Mutating a nanobody against UDP-3-O-[3-hydroxymyristoyl] glucosamine N-acyltransferase

The target is UDP-3-O-[3-hydroxymyristoyl] glucosamine N-acyltransferase from Enterobacterales.

Target sequence: MPSIRLADLAQQLDAELHGDGDIVITGVASMQSAQTGHITFMVNPKYREHLGLCQASAVVMTQDDLPFAKSAALVVKNPT

Starting nanobody, numbered sequentially along the chain: QVKLEESGGGLVQAGGSLRLSCAASGRMKSPAIEGWFRQTPGKERELVAAIFWPIDRIHYADSVKGRFTISRDNAKSTVYLQMNSLKPEDTAVYYCAALPRGMNDLYWGPGTQVTVSS

A model of the two together, with the target as the first chain:
Amino acid sequence: MPSIRLADLAQQLDAELHGDGDIVITGVASMQSAQTGHITFMVNPKYREHLGLCQASAVVMTQDDLPFAKSAALVVKNPT
Amino acid sequence: QVKLEESGGGLVQAGGSLRLSCAASGRMKSPAIEGWFRQTPGKERELVAAIFWPIDRIHYADSVKGRFTISRDNAKSTVYLQMNSLKPEDTAVYYCAALPRGMNDLYWGPGTQVTVSS
């Protein structure tokens, strides 16, 4: 079964990992459809308070988003 | 330094097709995650399709499954979104995005307008 550990993904991205690095990632999905095993993206600051409804195992976000995280996070710099 | 640039947008009749391209320039390393988002006025930017390269998985939003196909031409460092059976609801600015390995950043293109008329 194809999967990657969150810690290994963070290393590939050179992203800052917050949370359990042993979480197993099996795919990517939108925030609304993400489930256990999915990584998703926090791309709408308006949705920071909706992170509590997100079922993703990890969320790619920025430092400004991190205080709102309810799951593991991969922190990256601002978008270009 | 790294730039993504979309092309292929435009006006199309419902039921028609468009192919969007996203070319990467600069010193972007191979992406771990890349894909397409879209945004309509007054709505939030939403994920349309993405390739998750570490495990070769592709994701599509439910609203586009069976109609859109994401792909990559490695020789041209270009990702494509083939959009078939277009609907007025697909009208949006489409953005390509990439999360390259080793660069600790999520990169975005400036966006391309797709307008689907009835």

All structures and binding effects described here come from prediction rather than measurement.

Adding F to Y at position 52, R to L at position 57 and G to A at position 102 is predicted to make binding far weaker. In the starting binder, F52 of CDR2 rests among target I4, L9, I25, G27, V28 and I39, while R57 hydrogen bonds to the target's T26 backbone and G102 to its Q12 backbone. A tyrosine hydroxyl may be unwelcome in so nonpolar a pocket, but the mutant has no reliable pose to show which mutation matters.

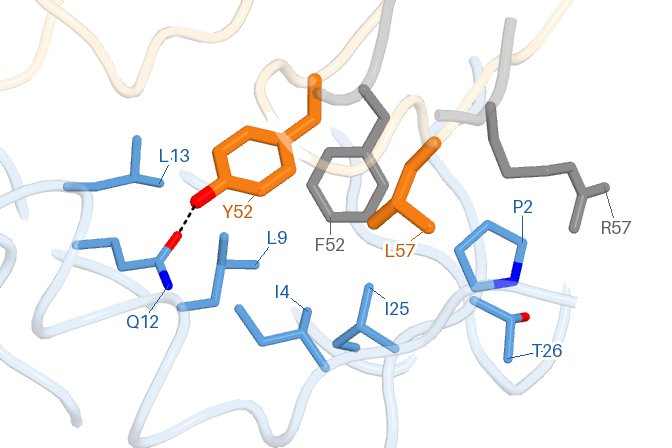
F to Y at position 52 and R to L at position 57 near target I4, L9, I25 and T26, with old side chains gray, new ones orange and target residues blue. The close-ups each come from a single predicted structure, whose polar contacts are dashed; only those that persist from model to model count as bonds in the text.

For A to E at position 32, G to L at position 102 and Y to T at position 107, the model predicts impaired binding. Binder E32 reaches target Q12 and L13, but L102 loses the backbone hydrogen bond to Q12, and position 107 stays off the target. Some nonpolar contacts form elsewhere while others vanish, including binder F37 with target F41 and binder L99 with target V60. The starting design stands.

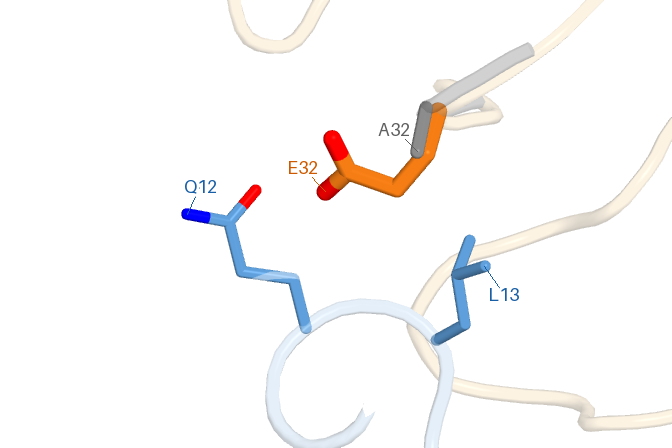
A to E at position 32, beside target Q12 and L13.

The binder bearing F to H at position 52, L to R at position 99 and L to T at position 106 is expected to fall far short of the starting design. No dependable pose emerges. Binder L99, in CDR3, normally lies against target L13 and V60, while L106 only grazes the target. Putting a polar ring at 52 and a charge at 99 plausibly spoils both nonpolar patches.

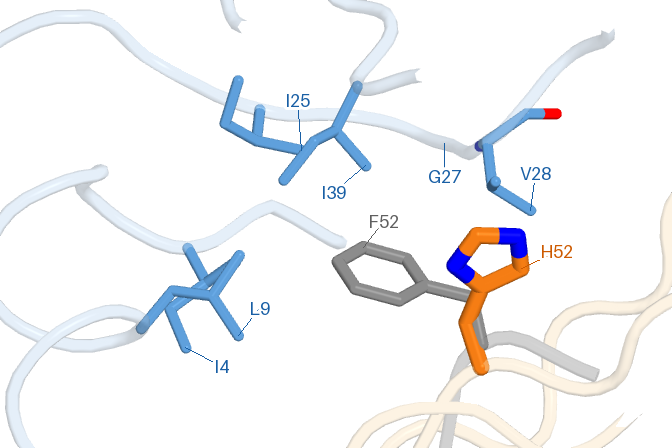
F to H at position 52, laid onto the earlier pose among target I4, L9, I25, V28 and I39.

Next comes a mutant carrying P to T at position 54 and N to G at position 104, which outperforms the starting design in predicted binding. Where proline made only glancing contact, binder T54 touches target I4 and hydrogen bonds to Q12, as binder R101 gives up its own bond to that residue. G104 loses contact with target D14 but keeps the backbone bonds to L13 and K77, and binder M103 adds one to L13. Glycine's flexibility may help the loop settle, though either mutation could supply the gain. Both carry forward as the best design so far.

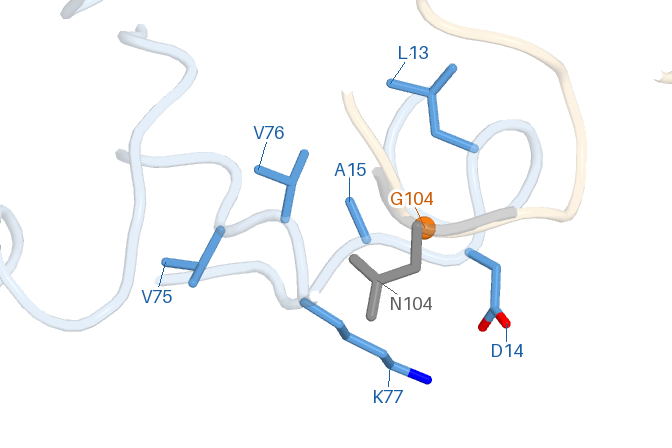
N to G at position 104, near target L13, D14 and K77.

Introducing H to L at position 59 and R to Y at position 101 should make binding much weaker than in the best design so far. Binder H59 lies along target V28 and A29 and hydrogen bonds to the backbone of V28 and S30, which a leucine side chain cannot do. Binder R101 leans on target Q12. Losing the histidine's bonds is a reasonable suspect, but the mutant cannot be placed with confidence.

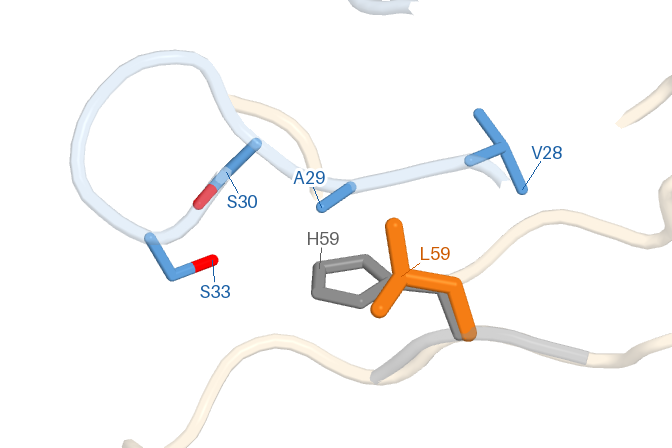
H to L at position 59, laid onto the earlier pose beside target V28, A29 and S30.

The prediction for A to V at position 32 and L to N at position 99 is severely impaired binding. Binder V32 gains contact with target L13, but N99 touches L13 without reaching V60, and binder M103 loses its backbone bond. A polar amide is probably a poor replacement for leucine on this greasy surface.

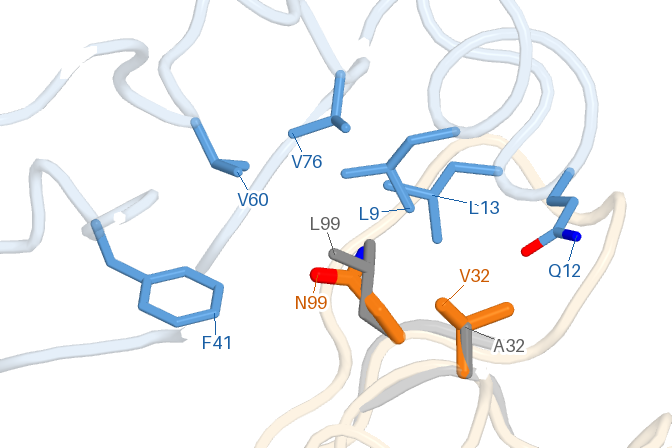
L to N at position 99 and A to V at position 32, near target L13, F41 and V60.

A binder bearing W to S at position 53, I to L at position 55 and P to L at position 100 is predicted to beat the best design so far. Binder L55 keeps isoleucine's contacts with target P2, S3, I4 and T26 and adds I25. Position 53 remains off the target, and position 100 still just brushes L13. Elsewhere, binder L106 gains target F41 and binder R57 gains M1, while T54 and H59 shed some contacts. Better nonpolar fit may explain the gain, though no single mutation can be credited. All three are kept.

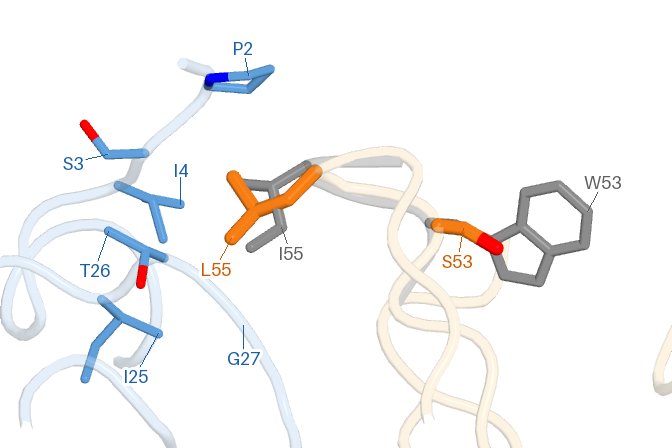
I to L at position 55 and W to S at position 53, near target P2, S3, I4, I25 and T26.

The next mutant carries R to K at position 101 and G to K at position 102, and it roughly matches the best design so far in predicted binding. Binder K101 still touches target Q12, and K102 preserves the backbone hydrogen bond to it. That bond evidently does not require glycine. Neither mutation is kept.

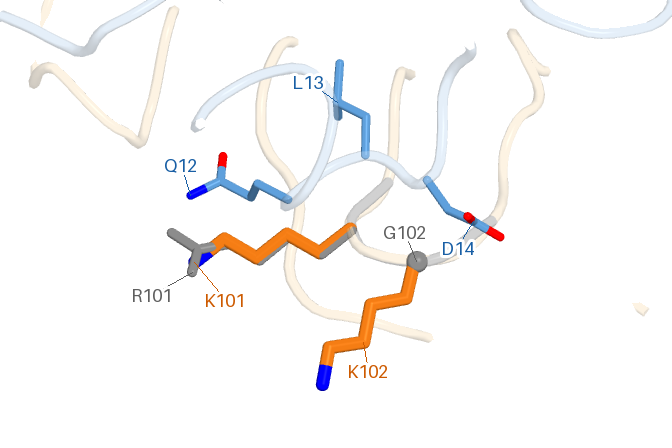
G to K at position 102 and R to K at position 101, beside target Q12, L13 and D14.

Adding F to L at position 52 and G to N at position 104 should weaken binding. Binder L52 still touches target G27 and V28 but no longer reaches L9, I25 or I39, and nearby T54 loses its bond to target Q12. The restored N104 regains target D14 but loses the backbone bond to L13. Leucine seems too small for this pocket, although undoing the earlier glycine mutation may also contribute.

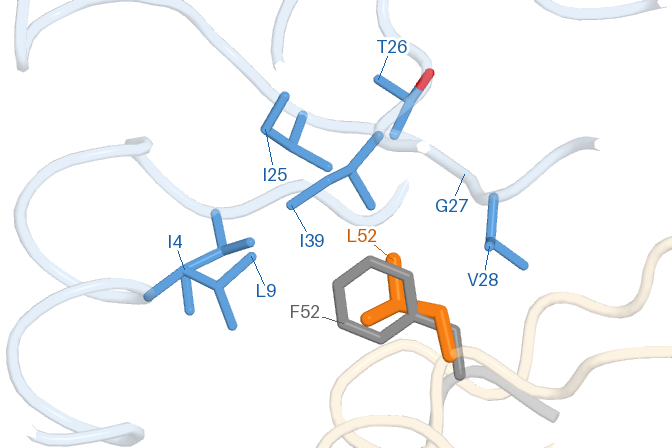
F to L at position 52, among target L9, I25, G27, V28 and I39.

For I to V at position 33, L to M at position 99 and G to A at position 102, the model predicts greatly impaired binding. Binder I33 and L99 both touch target F41 in the best design so far, and L99 also spans target L13 and V60. These conservative mutations may disturb a close fit, but with no trustworthy pose the contacts cannot explain so large a loss.

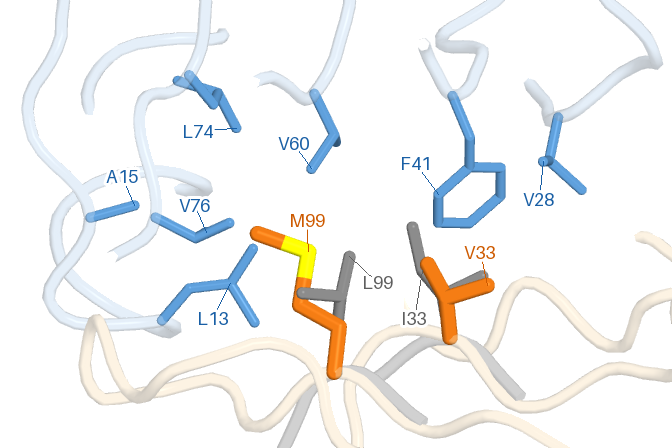
L to M at position 99 and I to V at position 33, laid onto the earlier pose near target L13, V28, F41 and V60.

The binder bearing D to A at position 105 is expected to outperform the best design so far. Aspartate touched target N78 and hydrogen bonded to its backbone, whereas alanine nestles against target K77 and P79. Binder L106 gains a backbone bond to K77 and binder Y107 meets P79, although M103 loses its bond to target L13. A small, uncharged side chain apparently lets this end of CDR3 lie closer along the target. The gain belongs to this mutation alone, and it is carried forward.

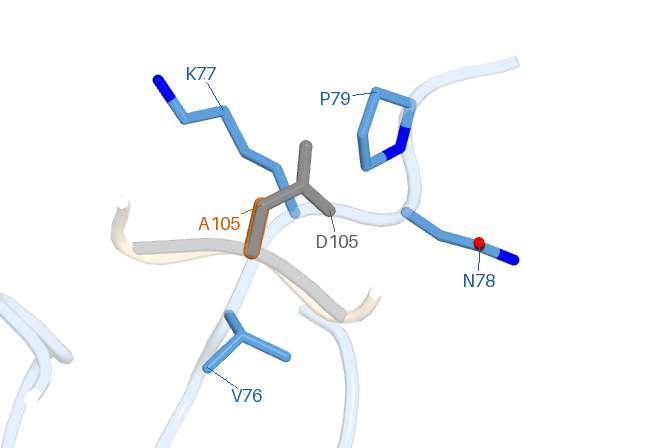
D to A at position 105, beside target K77, N78 and P79.

Now consider L to W at position 99 with G to A at position 104, a mutant predicted to bind far less well than the best design so far. Binder W99 keeps leucine's partners and adds target V76, while A104 keeps its backbone bonds and adds target D14. However, binder A50 loses target V28 and binder L106 loses F41. The bulky ring may push its neighbours away, so extra contacts at a mutated site need not mean a better interface.

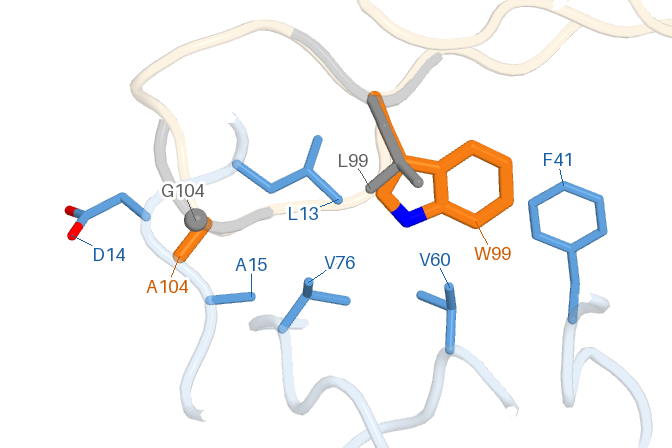
L to W at position 99 and G to A at position 104, near target L13, D14, F41, V60 and V76.

Introducing R to T at position 57, L to A at position 99 and M to Q at position 103 should make binding weaker. Binder T57 loses the hydrogen bond to the target's T26 backbone. A99 withdraws from target F41 and V60 and scarcely reaches L13, probably leaving a gap. Binder Q103 forms a backbone bond to L13, which does not appear to compensate.

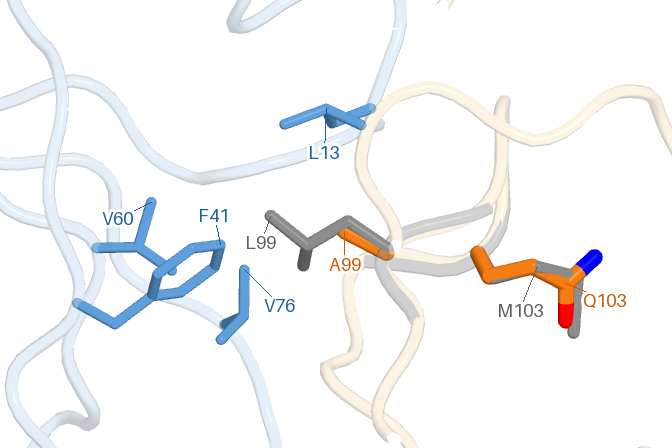
L to A at position 99 and M to Q at position 103, near target L13, F41, V60 and V76.

The prediction for T to L at position 54 is essentially unaltered binding. Binder L54 touches target Q12 without threonine's hydrogen bond, and binder R101 loses its contact with Q12. The bond therefore looks dispensable, at least with leucine in its place. T54 stays.

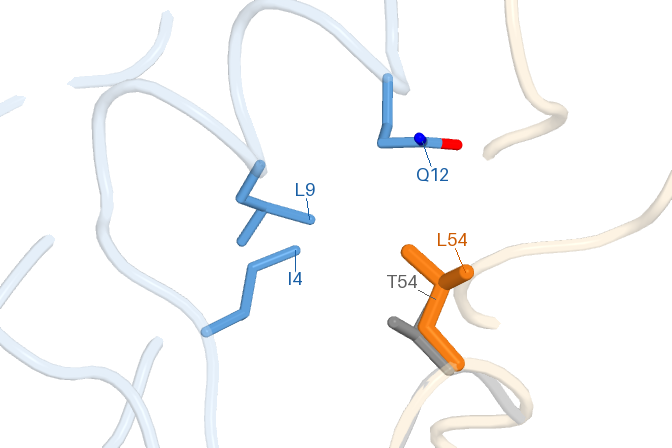
T to L at position 54, near target I4, L9 and Q12.

A binder bearing G to Y at position 102 and L to N at position 106 is predicted to underperform the best design so far. Binder Y102 keeps its backbone bond to target Q12 and adds contact with that residue. N106 keeps its backbone bond to target K77 but loses F41. With both bonds intact, the missing nonpolar contact is the likelier cause, despite small gains by the binder's framework.

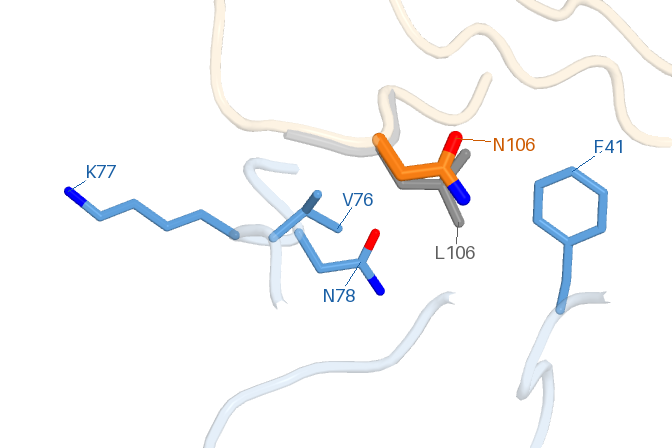
L to N at position 106, near target F41, V76, K77 and N78.

Here the mutant carries L to E at position 99 and Y to W at position 107, and its predicted binding falls far below that of the best design so far. Binder W107 touches target P79 just as tyrosine did. E99 retains only target L13, losing F41 and V60, and binder L106 also leaves F41. A carboxylate is costly to bury and probably disrupts this nonpolar cluster.

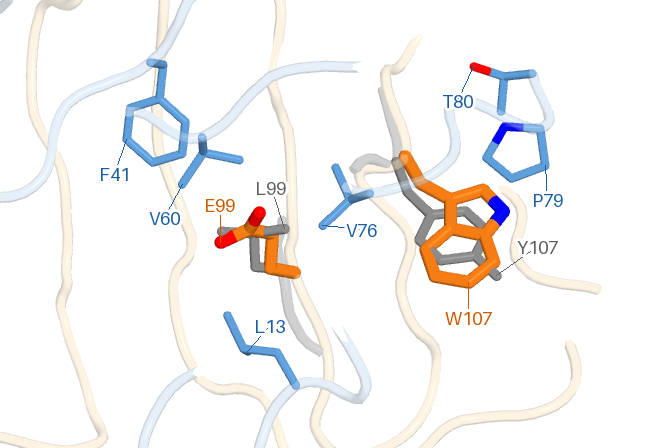
L to E at position 99 and Y to W at position 107, near target L13, F41, V60 and P79.

The best design overall combines W to S at position 53, P to T at position 54, I to L at position 55, P to L at position 100, N to G at position 104 and D to A at position 105. It has a confidently modelled interface and is predicted to bind far better than the starting nanobody.

Final sequence: QVKLEESGGGLVQAGGSLRLSCAASGRMKSPAIEGWFRQTPGKERELVAAIFSTLDRIHYADSVKGRFTISRDNAKSTVYLQMNSLKPEDTAVYYCAALLRGMGALYWGPGTQVTVSS

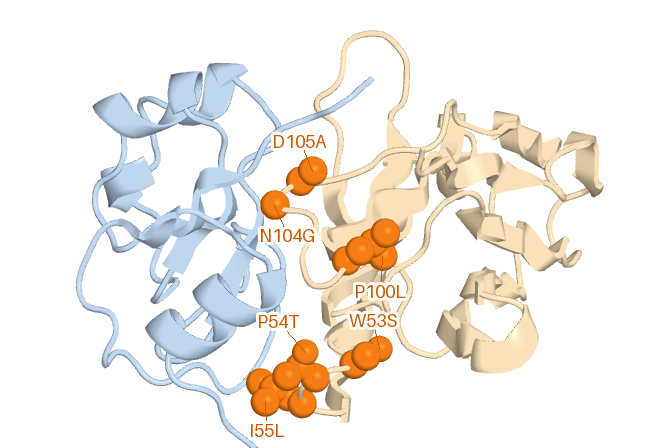
The final complex, with the target pale blue, the binder pale orange and side chains that differ from the start as orange spheres.

The predictions favor a binder that fits two nonpolar patches on this target. The one lined by target L9, I25, V28 and I39 suits phenylalanine at binder position 52, with L55 alongside covering the target's N-terminal residues. The one around target L13, F41 and V60 suits leucine at binder position 99, supported by I33, F37 and L106 against F41. Every mutant that replaces F52 or L99 fares worse, though always with other mutations present. Polar, charged, smaller or bulkier residues are best avoided at both, and even methionine at 99 is doubtful.

Around these patches, the predictions favor keeping binder R57 and H59, whose side chains hydrogen bond to the target backbone at T26 and S30. CDR3 contributes backbone bonds to target Q12, L13 and K77, and does best with small residues at 104 and 105, with the clearest evidence for alanine over aspartate at 105. Binder positions 54, 101 and 102 accept some variation. The framework's contacts, including binder W108 against target V43 and the salt bridge from binder E44 to target K46, are present at both start and finish, but these residues are never mutated, so their contribution remains untested.